Designing a nanobody against a bacterial Lon protease-like protein

How does a binder grip a mostly helical surface where hydrophobic side chains lie among amides and charges? This site on a bacterial Lon protease-like protein poses that problem: covering nonpolar groups is generally favorable, but polar groups that lose their water need new partners.

Target sequence: MHPSTGALLRYFEHDHLPAKLETVSVKFYQLANSLAVMLPNGPETTVALRKLLEAKDAAVRSALDLDESGAK

Starting nanobody: EVQLLESGGGEVQPGGSLRLSCAASGFTFSYYFMSWYRQAPGKQREWVSTISFDGTTYYAESVKGRFTISRDNAKNTLYLQMSSLRAEDTAVYYCAKVKHVVNIKDESQVGYWGQGTLVTVKP

Backbone model:
């Protein structure tokens, strides 16, 4: 049984993240909510949000490698 | 500690105009969809308009062409410009912070509500 579109959106929450990671994660939150407005509920919308969530997780992991000296 | 403080309500004649404001604090305003809802006496709260973080706007059919939602991210302020007002627009208007867009019309997407500002369109 596929979770509803609404149930997936909570995995994009970002306000508990350190500021560096939050600035990356929030971009995915914003896109996910835009797609939820644009697209009908259904299997393909669910797939789109799942793939976006995978991309968010990878991007946030990549953000852990940001150079502290280069953060300026 | 999210706070949403509406202002600008009042009495107007039919066909008149009002501009509502909502001062937001306690969160990063620019990240979120923001909405206006309204509740007429004895009725359920209904969706009026929504604006995305990027400025894309959505309107209930009953207000399309008469109301304009806008935001100023630098001032953390949401606006609703109302024109061509009618008696059926009489209601308490609420500023709302959207938590997650499940259905743009569904108030269950709202995370936080303002206290409301009363708009009365005289008969």
């Amino acid at each position: 049984m596929h979770p509803s579109t609404g149930a997936l959106l909570r995995y994009f929450e970002h306000d508990h993240l350190p500021a560096k990671l939050e600035t990356v994660s929030v971009k995915f939150y914003q896109l996910a909510n835009s797609l939820a407005v644009m697209l009908p509920n259904g299997p393909e919308t669910t797939v789109a949000l799942r793939k976006l969530l995978e991309a968010k997780d990878a991007a946030v992991r990549s953000a852990l490698d940001l150079d502290e000296s280069g953060a300026k | 500690e999210v706070q949403l403080l509406e202002s600008g309500g009042g009495e107007v004649q039919p066909g008149g105009s009002l501009r509502l404001s909502c001062a937001a604090s306690g969160f990063t305003f620019s990240y979120y969809f923001m909405s206006w809802y309204r509740q007429a006496p004895g009725k359920q709260r209904e969706w009026v308009s929504t604006i995305s973080f990027d400025g894309t706007t959505y309107y209930a059919e009953s207000v399309k062409g008469r109301f304009t939602i806008s935001r100023d991210n630098a001032k953390n302020t949401l606006y609703l410009q109302m024109s061509s007002l009618r008696a059926e627009d009489t209601a308490v208007y609420y500023c709302a912070k959207v938590k997650h867009v499940v259905n743009i019309k569904d108030e269950s997407q709202v995370g936080y509500w303002g206290q409301g500002t009363l708009v009365t369109v005289k008969p």

All structures and binding effects described here are computed, and none comes from a laboratory measurement. Numbering is sequential along each chain, without an antibody scheme.

Initially, the binder's CDR1 loop meets the target through Y31, Y32 and F33, CDR2 through F53 and Y58, and CDR3 through K99, H100 and V101. Each round makes replacements in the template, the best binder so far, and is judged against it.

Round 1. What does H100->N + N103->R do in CDR3? Prediction: the modelled interaction gets stronger, and this becomes the template. H100 rests against target L9, R10 and E13. The smaller asparagine keeps the L9 contact and a hydrogen bond to E13, and adds a bond to target N33, while R103 newly reaches target M1. An amide both donates and accepts hydrogen bonds, which may suit this spot, but either replacement could be responsible.

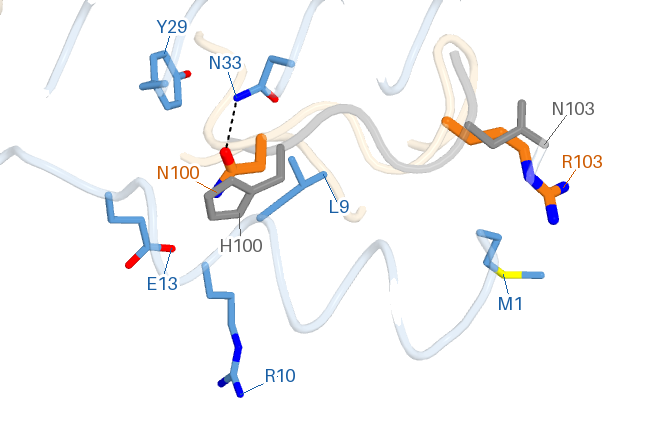
H100->N + N103->R near target M1, L9, E13 and N33, with old side chains gray, new ones orange and target residues blue. Dashes in these pictures mark polar contacts in a single prediction; the text follows the consensus of the predictions, so the two can differ.

Round 2. How does Y58->R + K97->S + V102->L fare? Prediction: it comes out behind. In CDR3, L102 trades target M1 for T5, G6, L9 and A36, while position 97 stays unengaged. R58 still meets target V37. However, binder F33 loses target V37 and binder N100 its bond to target N33, so accommodating leucine may shift the interface.

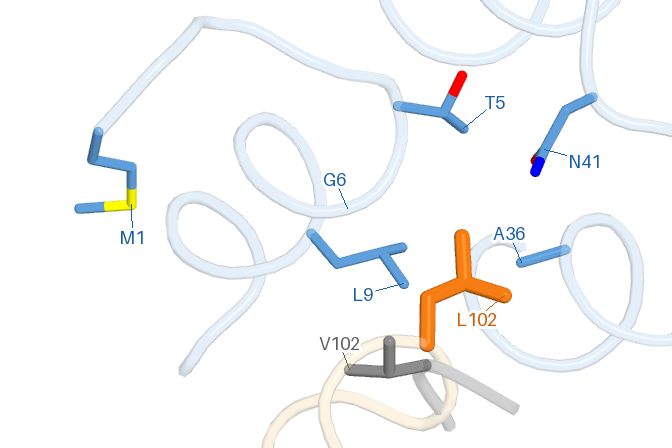
V102->L among target M1, T5, G6, L9 and A36.

Round 3. What follows from Y31->V + F53->Y? Prediction: the modelled interaction gets much weaker, with no reliable placement of the binder. In the template, Y31 lies against target H14, E22 and V26, and F53 against target Q30. Valine probably cannot span the tyrosine's patch, though the hydroxyl added at 53 may also matter.

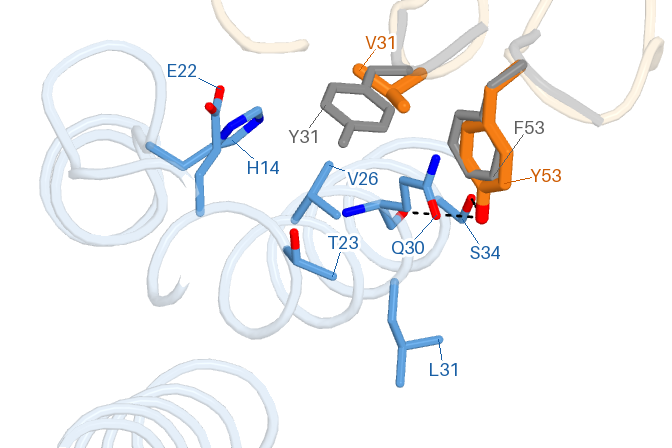
Y31->V + F53->Y near target H14, E22, V26 and Q30.

Round 4. What if CDR1 takes S30->L + Y32->W? Prediction: the design falls far behind, and its position on the target is uncertain. Template S30 only grazes target Q30, whereas Y32 sits against target H14 and Y29. Both replacements add bulk, so crowding is a plausible cause.

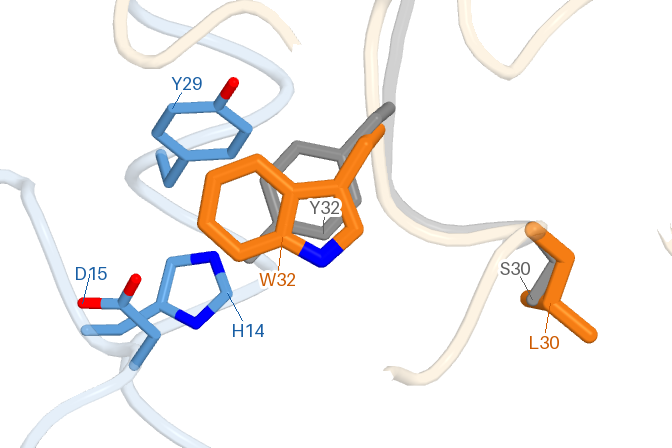
S30->L + Y32->W with target H14, D15 and Y29.

Round 5. Where does Y31->F + F53->E + I104->W lead? Prediction: to a weaker modelled interaction. Lacking the hydroxyl, F31 keeps target E22 and V26 but loses H14. E53 still meets target Q30, and W104 gives up a faint contact with target V37. Binder Y32 gains hydrogen bonds to target H14 and E22, apparently too little to offset losses that include binder N100's bond to target N33.

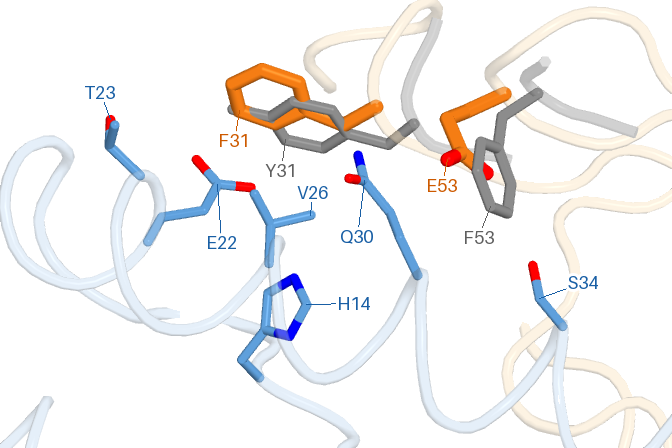
Y31->F + F53->E near target H14, E22, V26 and Q30.

Round 6. What does N100->F do alone? Prediction: it comes out behind. The ring lies against target L9, R10, E13 and Y29, but cannot make asparagine's hydrogen bonds to target E13 and N33. Polar pairing seems worth more here than broader contact.

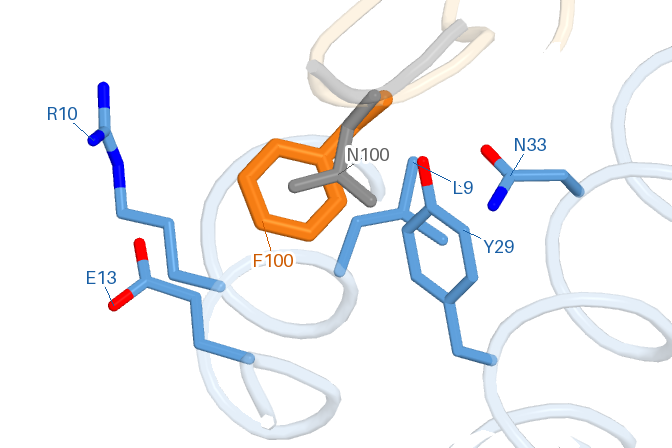
N100->F among target L9, R10, E13, Y29 and N33.

Round 7. How about Y31->N + N100->K? Prediction: the modelled interaction weakens greatly, leaving no dependable complex. Lysine might seem to complement target E13, but it replaces an amide that also bonds to target N33. Meanwhile, position 31 loses the ring covering target V26. Either loss could be decisive.

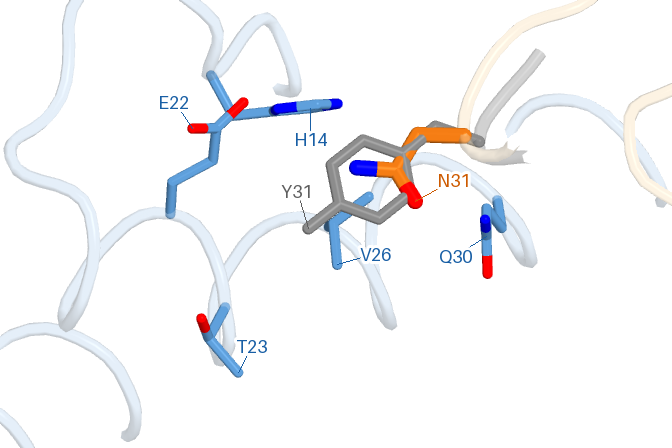
Y31->N beside target H14, E22 and V26.

Round 8. What happens with Y32->E in CDR1? Prediction: the modelled interaction gets weaker. Glutamate hydrogen-bonds to target H14 and Y29, which the ring previously leaned on. Elsewhere, binder F33, K99 and N100 lose their links to target V37, Y29 and N33, respectively. The ring may help seat the surrounding interface.

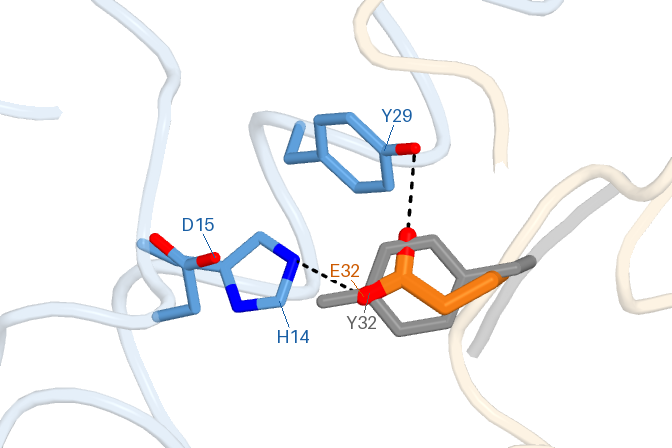
Y32->E beside target H14, D15 and Y29.

Round 9. How does CDR3 respond to N100->F + V102->D? Prediction: the design trails the template. D102 leaves target M1 and hydrogen-bonds to the backbone of target G6, while F100 touches target G6, L9 and R10. The new bond apparently does not repay those lost with asparagine.

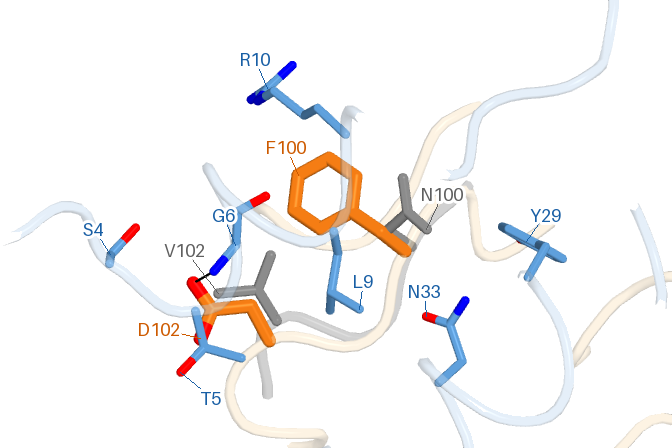
N100->F + V102->D near target G6, L9 and R10.

Round 10. What comes of F33->L + V98->P + R103->I? Prediction: it lands far behind, without a trustworthy binding geometry. Template F33 covers target N33 and V37, V98 brushes target Y29, and R103 meets target M1. Losing the ring or constraining CDR3 with proline could be costly, but the effects cannot be separated.

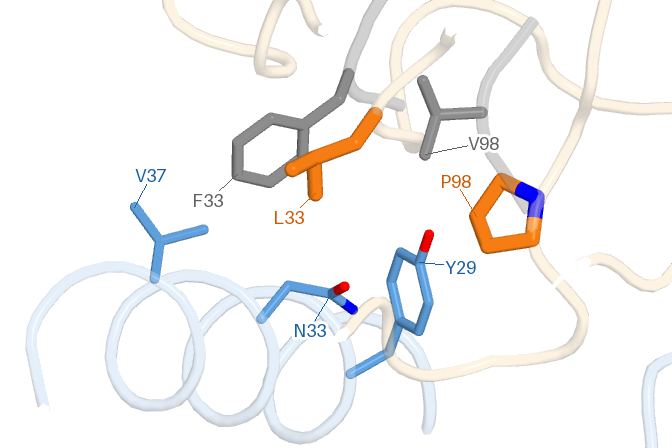
F33->L + V98->P near target Y29, N33 and V37.

Round 11. What does F53->Q do in CDR2? Prediction: the modelled interaction gets much weaker, and the binder cannot be placed reliably. Glutamine could in principle pair with target Q30, yet phenylalanine's flat face seems to suit it better. The similarly shaped glutamate costs less alongside other replacements in round 5, so context probably matters.

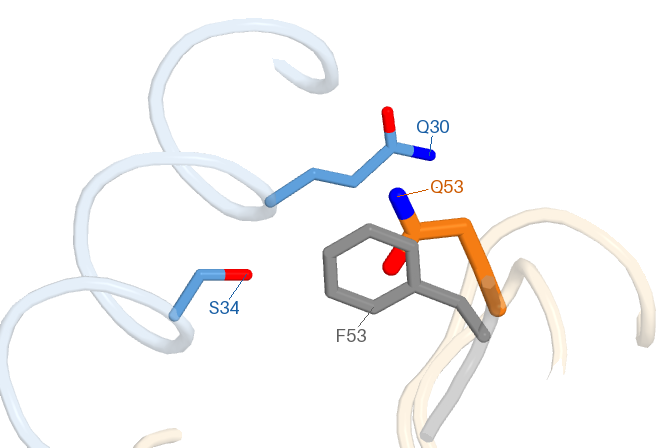
F53->Q beside target Q30 and S34.

Round 12. How does T56->N + K99->R + K105->D compare? Prediction: it comes out ahead, and all three replacements enter the template. Like lysine, R99 lies against target E13 and bonds through its backbone to target Y29. Positions 56 and 105 make no lasting contact before or after. Arginine's broad charged group may suit the glutamate, but the unchanged contacts do not explain the gain.

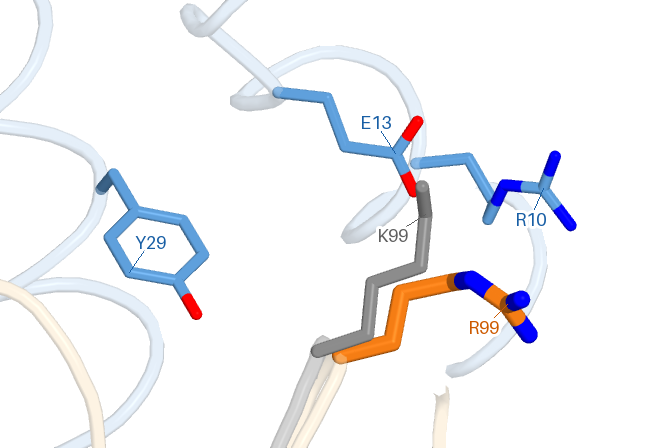
K99->R near target R10, E13 and Y29.

Round 13. What is the effect of D54->N + N100->F? Prediction: a much weaker modelled interaction. F100 touches target L9 and R10 but forfeits hydrogen bonds to target E13, N33 and the L9 backbone. Position 54, in CDR2, loses its charge and has no stable target partner in either form.

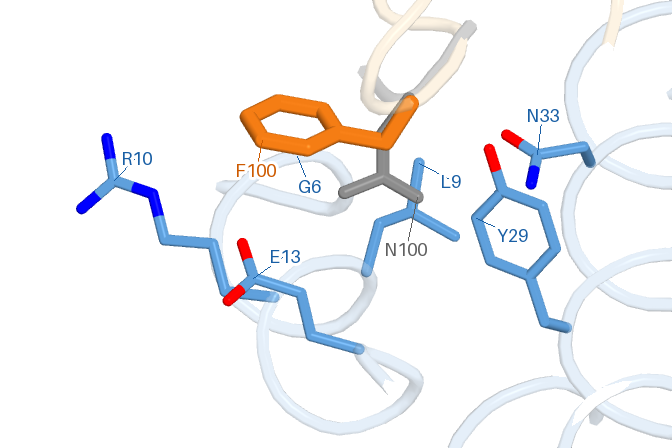
N100->F near target L9, R10, E13 and N33.

Round 14. What if all three loops change, with F33->T + F53->Y + N100->M? Prediction: the design finishes far behind, with no credible bound arrangement. Threonine offers target V37 less surface, tyrosine adds a hydroxyl near target Q30, and methionine lacks asparagine's hydrogen-bonding amide. Any of these could contribute.

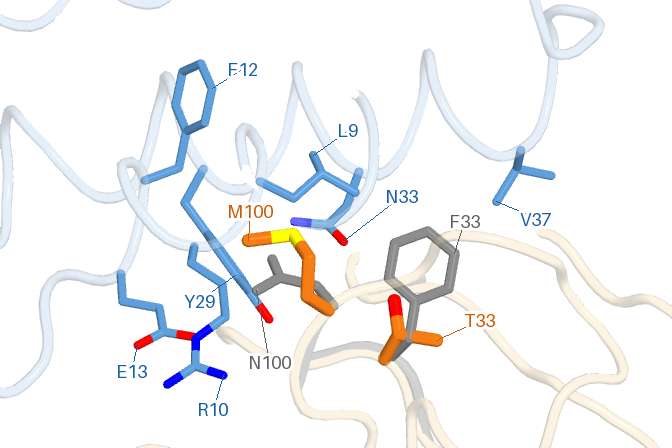
F33->T + N100->M, laid onto the earlier design's pose, near target L9, E13, N33 and V37.

Round 15. How does N100->F alone fare in the current template? Prediction: the modelled interaction gets weaker. The ring again exchanges hydrogen bonds for contact with target L9, R10, E13 and Y29, and binder Y32 loses target H14. The larger drop in round 13 suggests that D54->N carries its own cost, which the contacts leave unexplained.

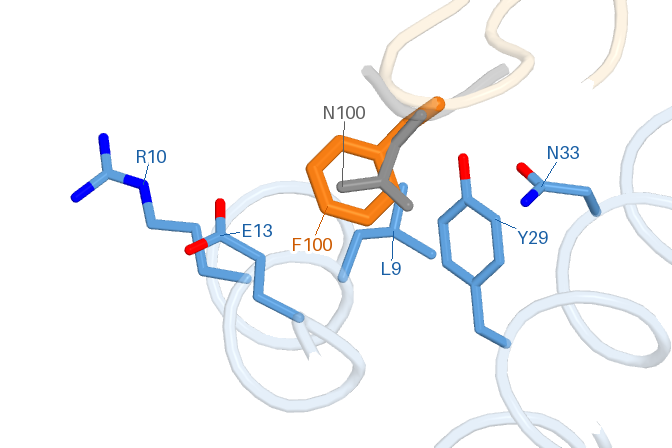
N100->F among target L9, R10, E13 and Y29.

Round 16. What does R99->H + N100->F + V102->D bring to CDR3? Prediction: it comes out behind. H99 keeps the backbone bond to target Y29 but no longer reaches target E13, while D102, like valine, meets target M1. F100 again lacks asparagine's bonds, which may suffice to explain the result.

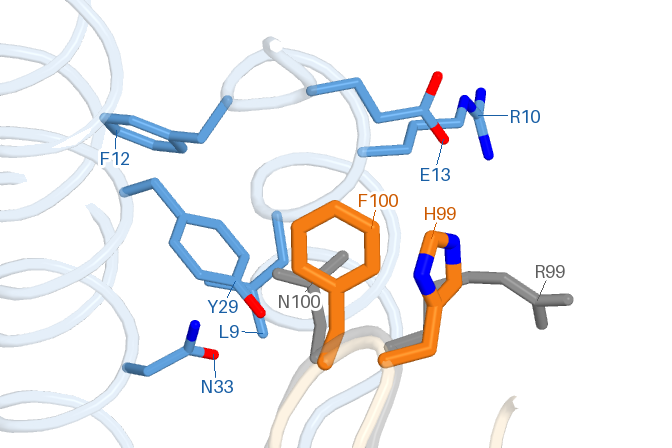
R99->H + N100->F near target R10, E13, Y29 and N33.

Round 17. And Y31->W + N100->F? Prediction: the modelled interaction weakens. Tryptophan preserves tyrosine's contacts with target H14, E22 and V26 and the backbone bond to target Q30, while F100 touches only target L9. Since N100->F alone also loses, a larger ring at 31 may be tolerated.

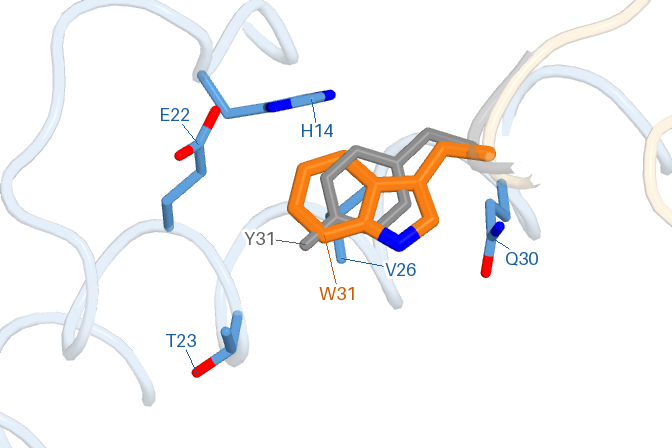
Y31->W beside target H14, E22, V26 and Q30.

Round 18. What results from F53->N + V101->Y + R103->L? Prediction: the design drops far behind. N53 still meets target Q30, Y101 leaves target V37 for M1 and L9, and L103 skims M1, which arginine does not steadily touch in this template. Binder Y31 loses target H14 and binder F33 loses target V37, suggesting a shifted fit.

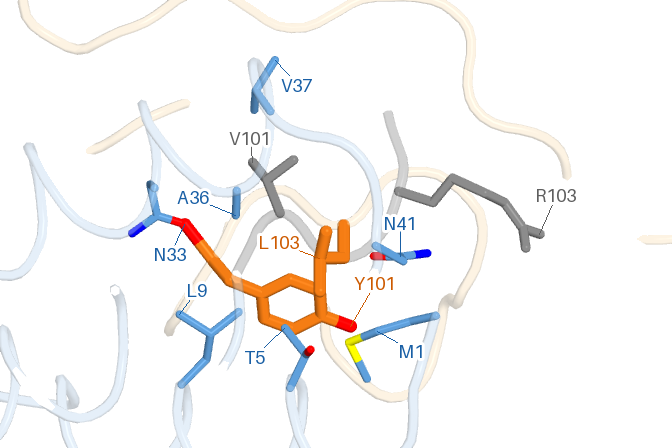
V101->Y + R103->L near target M1, L9, N33 and V37.

Round 19. What does Q109->S do in CDR3? Prediction: the modelled interaction gets stronger, and serine joins the template. Neither side chain makes lasting contact with the target, so contacts offer no explanation. An effect on loop shape is possible.

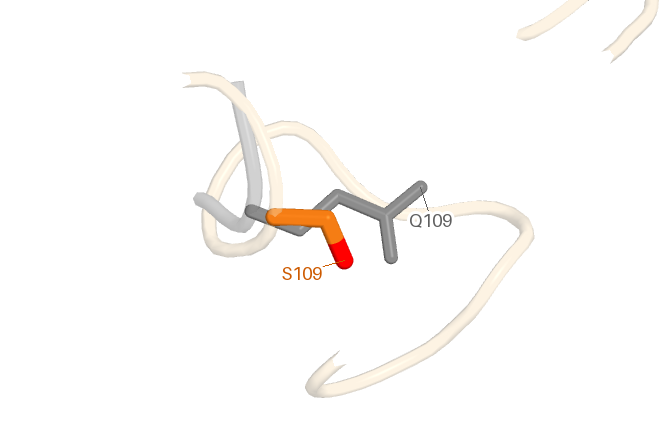
Q109->S, with no target residue close enough to draw.

The best design carries T56->N + K99->R + H100->N + N103->R + K105->D + Q109->S. It comes out far ahead of the start in the prediction, with moderate confidence in its modelled interface.

Final nanobody: EVQLLESGGGEVQPGGSLRLSCAASGFTFSYYFMSWYRQAPGKQREWVSTISFDGNTYYAESVKGRFTISRDNAKNTLYLQMSSLRAEDTAVYYCAKVRNVVRIDDESSVGYWGQGTLVTVKP

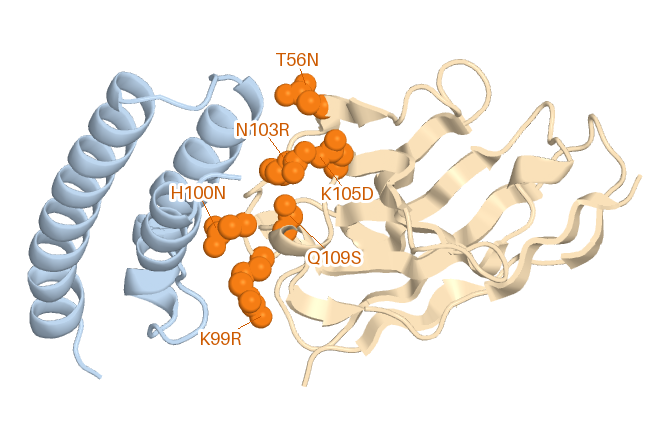
The final complex, with the target pale blue, the binder pale orange and side chains that differ from the start as orange spheres.

For this target, the predictions favor aromatic side chains in CDR1 and CDR2: binder Y31 against target H14, E22 and V26, binder Y32 against target H14 and Y29, binder F33 and Y58 at target V37, and binder F53 at target Q30.

In CDR3 they favor a small amide at 100, hydrogen-bonded to target E13 and N33, flanked by backbone bonds from binder R99 and V101 to target Y29 and N33. Binder R99 also meets target E13, though it lies near the like charge of target R10. Binder V102 and R103 cover target M1, and binder I104 reaches target V37.

The predictions disfavor phenylalanine at 100, glutamate at 32 and glutamine at 53, and suggest caution about altering binder D54. More broadly, they argue against gaining a new contact at the expense of the existing aromatic packing or the hydrogen bonds at position 100.